Fitting a nanobody to tRNA-specific adenosine deaminase

A glutamate on one of the target's helices is the most distinctive residue of this site, where the starting nanobody meets it with both CDR1 and CDR2. Around it lie a short run of valines, more acidic side chains and a loop carrying arginines. The target is tRNA-specific adenosine deaminase, and the binder is a 113-residue nanobody.

The target sequence: MNNEKIKESGLKEIAKIGLENEKISRWRTRLLDYKFNDAYPDDKYVWLTNVLALKGVNSGNFGVGCILVDVYGNVVVQGHNEVFHPYFRSDRHAEMVVMDEFEDIQLDISKIQFTLYTSLESCPMCFVRLITSGVNKVLYASPDMTGGMVREKKNLPQFWLDLYEGKVFSQARCSQELINAANEIFHLNVDELIKKIKNIHAMKKRS

The starting nanobody: QVQLQESGGGLVQAGGSLRLSCAASGNRRDIRVIGWYRQAPGKEREFVAAINSTGYTKYADSVKGRFTISRDNAKNTVYLQMNSLKPEDTAVYYCASGGERYWGQGTQVTVSS

The two are predicted to dock like this:
């Protein structure tokens, strides 16, 4: 898929982002105005994950976007975090959303290699899901210094490291501007959403 | 809750065409992938075609080039255009969503020789 097709896809998603929140509107404008840097092979894909991450924030979810791309460069699946909306599901991280949809349609994963792009380094849950899924390559934009597992994978039990063999989970090759954008978009609402999770845990403790 | 309603089945001569529709309602998470399956009397249900939220499609080898799946996301409706129909395409056609978790009631397609 060429730059024009990726840009067109992202513009359709940007059009769905509301303008009521000032911080979201600022990022909407910055993503709309971003010009792909063709010196980086992953730039357009990371840009699209950032658009989806902002869409996640706009919907009241964590700001993480994710896409699955085939060997021809086509975006086969796209999504964002859905932990809080449309209803609470603790497992609906962006990677899980994308892989659920992919597995619902895929009938022949052994013949086609796929790359998953995510705006934020995958957590332990998503890392293990991706290892077992058959996805060959996982590229993240922003490291997650508190919850990311890719850079900490050697701390996993050996069974998972053995299953990881032959796969590539690493940072995407994109502009620093897009890496910074991924991090900043995630942080737009993360403190608020962590408070919501803590409230859910406290309510279960009292009942 | 997901509800799926098929329509457009009927009797057609070999070489003819039919267009099936699957109207879907429910949580958008559960209707992102919609597929068509078919079951002839005394045979196992088999996959026909599927489409996801971005328009990515998959077809069974037996229908490639003859059937086309498409969707209208605004109406949450998926279509199966069936051309060059053969007697072996005779079956009850079902739409399903969520990777076969939810099923419609089916619509009969009969192709006479």
């Amino acid at each position: 898929m060429n730059n024009e097709k990726i840009k067109e896809s992202g513009l359709k998603e940007i059009a769905k982002i509301g303008l009521e929140n000032e911080k979201i509107s600022r990022w909407r404008t910055r993503l709309l105005d971003y010009k792909f840097n063709d010196a980086y092979p992953d730039d357009k894909y990371v840009w699209l994950t950032n658009v989806l991450a902002l869409k996640g924030v706009n919907s009241g979810n964590f700001g993480v976007g994710c896409i699955l791309v085939d060997v021809y460069g086509n975006v086969v699946v796209q999504g964002h975090n859905e932990v809080f909306h449309p209803y609470f599901r603790s497992d609906r991280h962006a990677e899980m959303v994308v892989m659920d949809e992919f597995e619902d349609i895929q009938l022949d994963i052994s013949k086609i290699q796929f790359t998953l792009y995510t705006s934020l380094e995958s957590c332990p849950m998503c890392f293990v899901r991706l290892i077992t899924s058959g996805v060959n390559k996982v590229l993240y934009a922003s490291p997650d210094m508190t919850g990311g597992m890719v850079r900490e994978k050697k701390n996993l039990p050996q069974f998972w490291l053995d299953l990881y063999e032959g796969k590539v989970f690493s940072q995407a090759r994109c502009s620093q501007e897009l890496i910074n954008a991924a991090n900043e978009i995630f942080h737009l609402n993360v403190d608020e959403l962590i408070k919501k999770i803590k409230n859910i845990h406290a309510m279960k403790k009292r009942s | 809750q997901v509800q799926l309603q098929e329509s457009g089945g009927g009797l057609v001569q070999a070489g003819g065409s039919l267009r099936l529709s699957c109207a879907a309602s429910g949580n958008r998470r559960d209707i992102r992938v919609i597929g068509w399956y078919r079951q002839a009397p005394g045979k196992e249900r088999e996959f026909v075609a599927a489409i996801n939220s971005t328009g990515y499609t998959k077809y069974a080898d037996s229908v490639k080039g003859r059937f086309t799946i498409s969707r209208d996301n605004a109406k949450n409706t998926v279509y199966l255009q069936m051309n060059s129909l053969k007697p072996e395409d005779t079956a009850v056609y079902y739409c399903a969503s969520g990777g076969e978790r939810y099923w419609g009631q089916g619509t009969q397609v009969t192709v006479s020789s």

Every structure and outcome here is computed, and no affinity has been measured. Residues are numbered sequentially along each chain, without an antibody numbering scheme, which makes that glutamate the target's E101. Mutations always belong to the binder, and each candidate is compared with the parent, the best design up to that point.

The first candidate is R28->S + V33->I, both in CDR1. R28 only grazes the target's P86, while V33 rests against its E101, D104 and I105. Predicted affinity after these mutations stands below the parent's. The model cannot place the candidate with confidence, so there are no new contacts to read. An extra carbon at position 33 may crowd the helix, but losing the arginine could also matter.

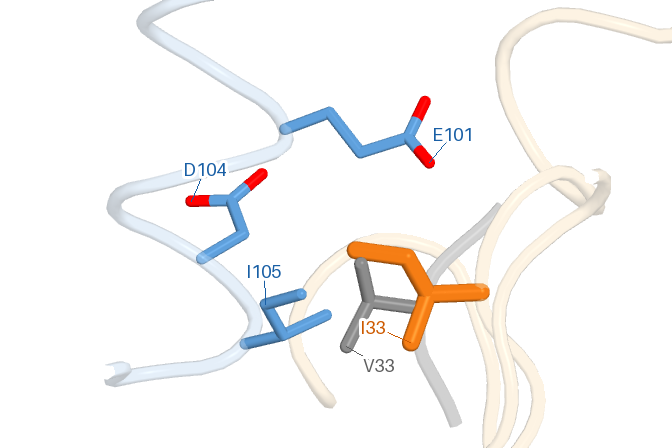
V33->I beside the target's E101, D104 and I105, with the old side chain in gray, the new one in orange and target residues in blue. These views use one predicted model apiece and draw its polar contacts as dashes; the description keeps to bonds found in a majority of the models.

Next comes R29->L + R32->Y. Both CDR1 arginines form salt bridges with the target's E82, and both sit near its positively charged R92. R29 also hydrogen bonds to the E82 backbone, and R32 leans on the target's E101. With these mutations, the complex is expected to form less readily. No reliable pose emerges. Neither replacement is charged, so a plausible cost is that E82 is left without a positive partner.

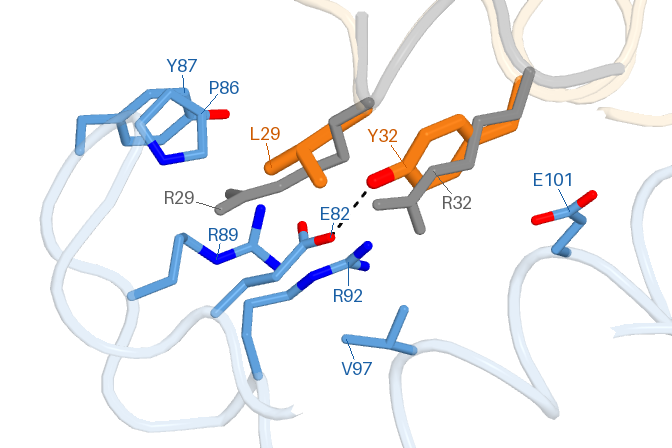
R29->L + R32->Y among the target's E82, P86, Y87, R89, R92, V97 and E101.

A50->W + T54->W puts two tryptophans into CDR2. A50 hardly reaches the target's I105, while T54 hydrogen bonds to the backbone of its V76 and touches Q78. The predicted outcome is a large loss of affinity. The binder's placement is uncertain. Tryptophan is the largest side chain, and there may be no room for it at one or both positions.

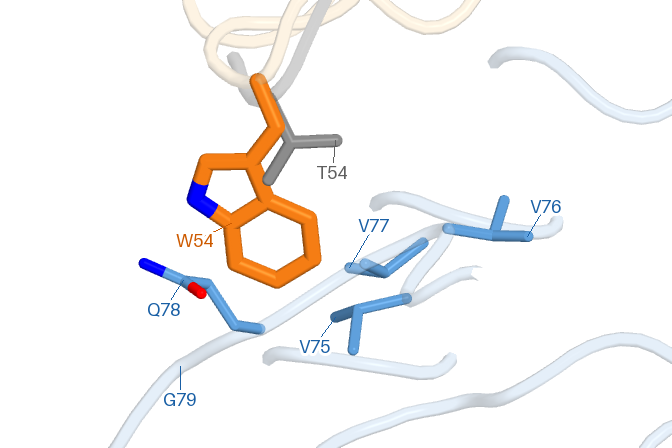
T54->W laid onto the parent's pose, near the target's V75, V76, V77, Q78 and G79.

N52->Q lengthens a CDR2 side chain by one carbon. N52 hydrogen bonds to the target's V76 backbone and to E101, and nestles against E101 and I105. Probably, going by the prediction, this leaves the binder holding the target far less tightly. Again there is no trustworthy pose. Since the amide group is unchanged, length is the likely problem: asparagine seems to have just the reach to link the strand and the helix.

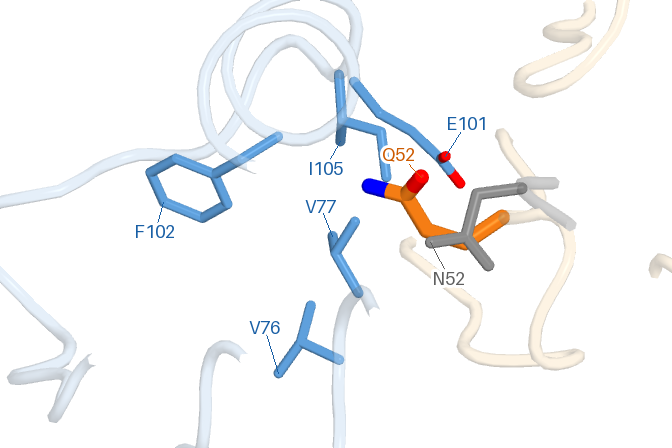
N52->Q with the target's V76, V77, E101, F102 and I105.

T54->I changes the CDR2 threonine that bonds to the target's V76 backbone and touches Q78. The computed affinity it confers exceeds the parent's. The hydrogen bond is gone, but I54 lies along the target's V75, V76, V77 and Q78. Isoleucine branches next to the backbone as threonine does, with a nonpolar group in place of the hydroxyl, and covering this valine-rich stretch appears to be worth more than the bond. This candidate becomes the parent.

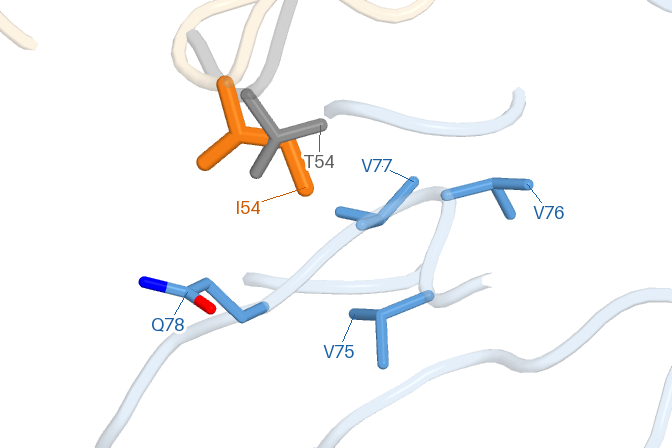
T54->I against the target's V75, V76, V77 and Q78.

R32->H + K58->S alters a basic residue in each of CDR1 and CDR2. R32 pairs with the target's E82, and in this parent K58 hydrogen bonds to the backbone of the target's Q106. Modelled affinity after the pair stands below the parent's. H32 bonds to the target's E101 but makes no salt bridge, while S58 bonds to the I105 backbone and touches L107. Elsewhere, the binder's N27 loses a hydrogen bond to the target's Y87, and its S53 loses a backbone bond to E101. Giving up positive charge at a largely acidic site may be the cost, though the two mutations cannot be separated.

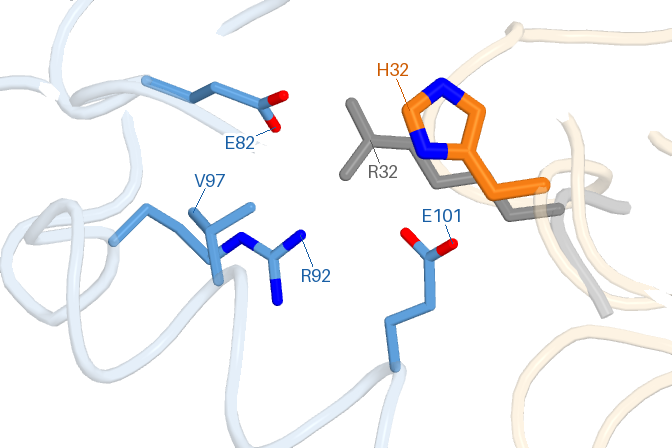
R32->H with the target's E82, R92, V97 and E101.

In I54->N + E100->R, the first mutation replaces the isoleucine lying along the target's V75 to Q78. The second reverses the charge of the binder's E100, a CDR3 residue that hydrogen bonds to the target's Q106. The complex is predicted to form less readily. N54 only skims its stretch, R100 scarcely meets Q106, and the binder's N27 and S53 lose their hydrogen bonds to the target. A polar amide is probably a poor cover for valines, although the lost bond to Q106 could contribute too.

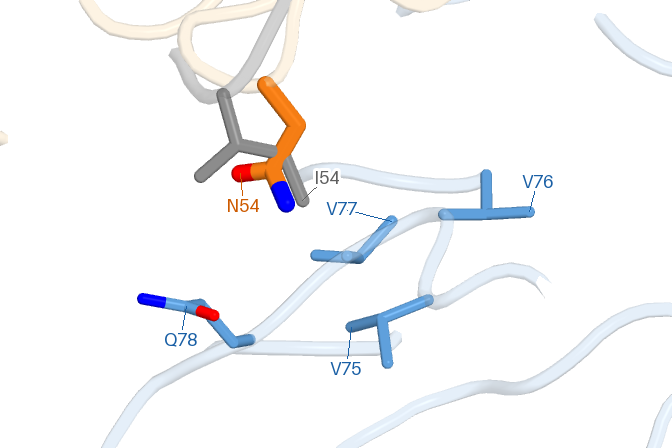
I54->N beside the target's V75, V76, V77 and Q78.

G98->D adds a side chain in CDR3, where the glycine makes only faint contact with the target's D104. The prediction is a loss of affinity. D98 puts a negative charge close to D104, and the binder's R32 gains a salt bridge with the target's E101. That gain evidently does not compensate. Repulsion is a likely cause, and the position may also simply need glycine.

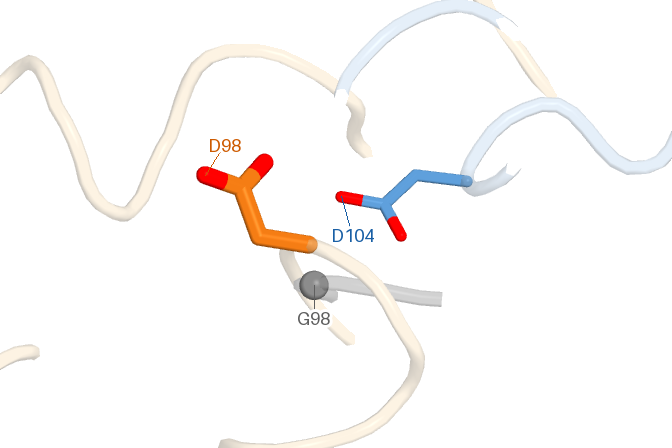
G98->D next to the target's D104.

R28->D + R29->Y returns to CDR1. R28 has no lasting contact with the target. R29 holds the target's E82 by a salt bridge and a backbone hydrogen bond and touches P86, Y87 and R92, but its charge sits close to those of R89 and R92. In the model, these mutations probably leave the binder gripping the target more tightly. D28 makes no lasting contact either, while Y29 settles against the target's R92, V97 and D100 and hydrogen bonds to D100. The binder's R32 keeps its bridge to E82 and is no longer close to R92, though it slips off E101, and its Y56 leaves I105.

The likely benefit is less crowding of positive charge, along with a ring that can both cover a surface and donate a hydrogen bond. Unlike the earlier R29->L + R32->Y, this pair leaves E82 a partner. D28 could help through overall charge, so tyrosine cannot take sole credit. Both mutations are carried forward.

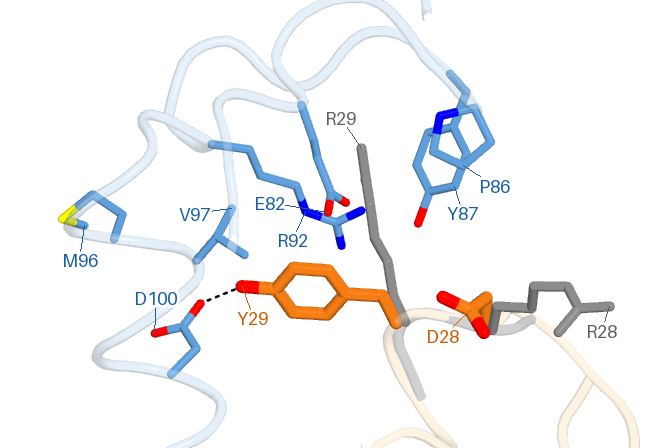
R29->Y + R28->D with the target's E82, P86, Y87, R92, M96, V97 and D100.

S53->D changes a CDR2 serine that hydrogen bonds to the target's E101 through both its side chain and its backbone. The predicted affinity it confers trails the parent's. Those bonds disappear, and D53 sets its charge beside E101. The binder's R32 regains contact with that glutamate, while N52 no longer presses against it. A carboxylate wants hydrogen bond donors around it, so replacing one with another acid probably explains the decline.

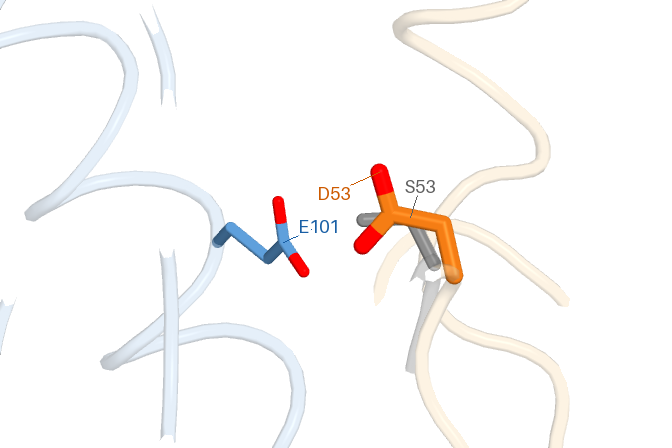
S53->D facing the target's E101.

G55->S + K58->R stays in CDR2. G55 has no persistent target contact, while K58 bonds to the backbone of the target's Q106 and lies against L107. Computed affinity after these mutations stands above the parent's. S55 also stays clear of the target. R58 bonds to the I105 backbone and rests along both Q106 and L107, and the binder's R32 returns to the target's E101. Arginine's broad, flat tip may suit this loop better than lysine's, although S55 could help by shaping CDR2. The pair joins the parent.

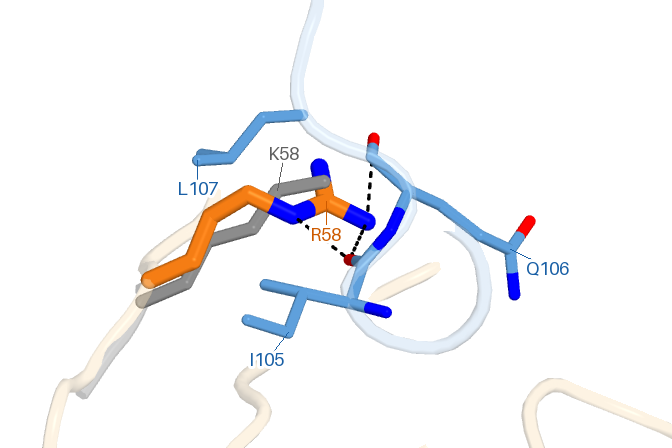
K58->R with the target's I105, Q106 and L107.

R32->H + I54->L replaces the arginine paired with the target's E82 and the isoleucine covering its V75 to Q78. The complex is expected to form far less readily. H32 again trades the salt bridge for a hydrogen bond to the target's E101. L54 keeps V75, V77 and Q78 but misses V76, and the binder's Y29 loses its hold on the target's V97 and D100. Leucine branches farther out than isoleucine, so shape may count as well as hydrophobicity, but the histidine could account for much of the drop.

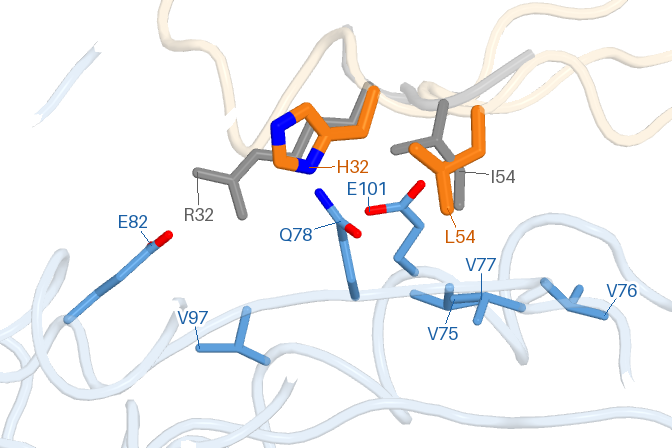
I54->L + R32->H with the target's V75, V76, V77, Q78, E82, V97 and E101.

G98->F places an aromatic ring on the CDR3 glycine that just brushes the target's D104. The predicted result is a large loss of affinity. F98 still hardly meets D104. The binder's N27 gains contact with the target's Y87, but its framework Y37 loses a hydrogen bond to Q106, and its R101 loses a salt bridge to D104. With both an acid and a neutral ring faring poorly here, CDR3 may depend on glycine's small size or flexibility.

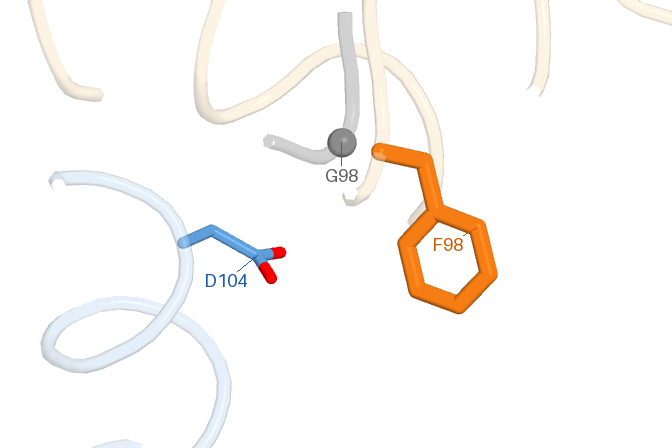
G98->F near the target's D104.

R101->K swaps one positive residue for another in CDR3, where the binder's R101 forms the salt bridge with the target's D104. By the prediction, this probably leaves the binder holding on about as tightly. K101 makes no consistent contact, and the binder's Y56 picks up the target's I105. Either the bridge contributes little or the new contact offsets it. The parent keeps its arginine.

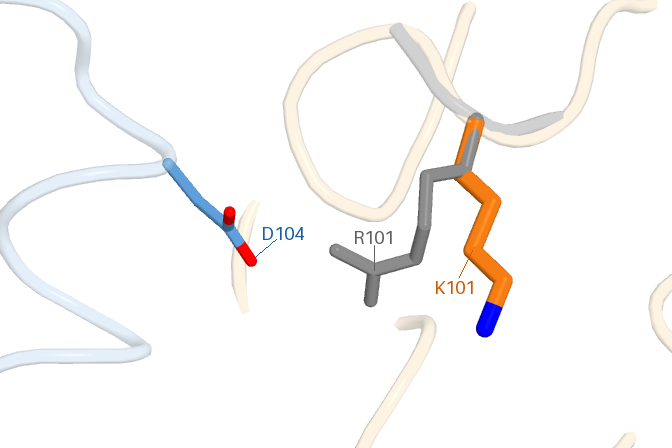
The binder's R101->K near the target's D104.

R32->K + R58->Y changes the arginine that pairs with the target's E82 and the one that bonds to its I105 backbone beside Q106 and L107. The modelled affinity they confer trails the parent's by a wide margin. K32 keeps the salt bridge and the contact with E101 but comes close to the target's R92. Y58 touches only L107, and the binder's Y29 loses the target's V97. Repulsion at position 32 and the missing backbone bond at 58 are both plausible costs.

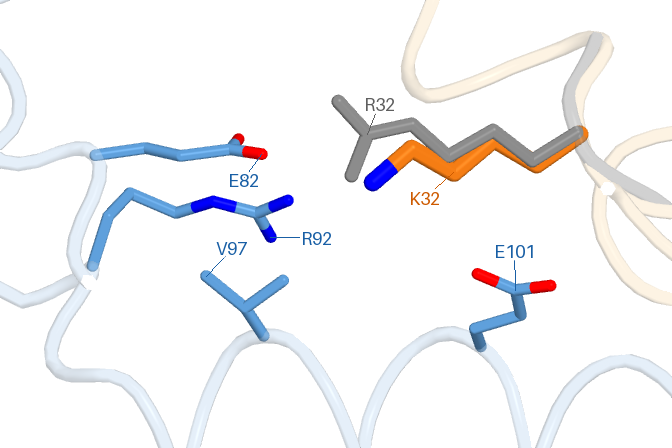
R32->K with the target's E82, R92, V97 and E101.

The best design overall carries R28->D + R29->Y + T54->I + G55->S + K58->R. Its predicted binding is far stronger than that of the starting nanobody, and its interface is modelled with confidence.

The final sequence: QVQLQESGGGLVQAGGSLRLSCAASGNDYDIRVIGWYRQAPGKEREFVAAINSISYTRYADSVKGRFTISRDNAKNTVYLQMNSLKPEDTAVYYCASGGERYWGQGTQVTVSS

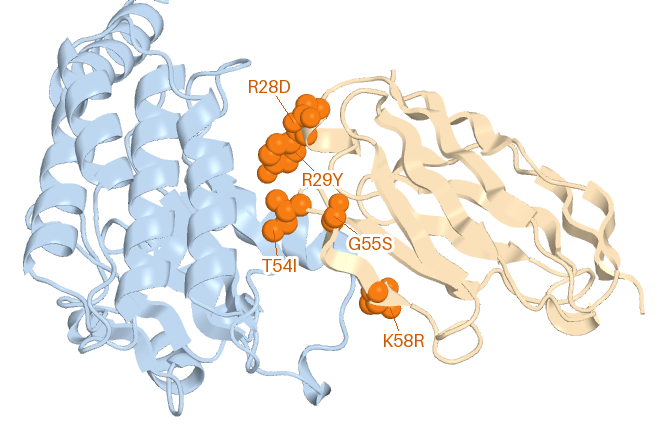
The whole final complex, with the target in pale blue, the binder in pale orange and the side chains that differ from the start as orange spheres.

The predictions favor a binder that surrounds the target's E101 with short hydrogen bond donors, N52 and S53, with V33 resting on the same helix. They favor isoleucine at binder position 54 to cover the target's V75 to Q78, with Y56 alongside. On the evidence of paired mutations, they also favor tyrosine at 29 against the target's R92, V97 and D100, arginine at 32 for its E82, and arginine at 58 along its I105 to L107. The binder's N27 and Y37 add hydrogen bonds to the target's Y87 and Q106, while its position 101 accepts arginine or lysine about equally.

The same predictions argue against acids beside the target's E101 or D104, a longer side chain at binder position 52, and replacing the glycine at 98. More tentatively, they discourage tryptophans at 50 and 54, crowding positive charge near the target's R92, and leaving its E82 without a partner.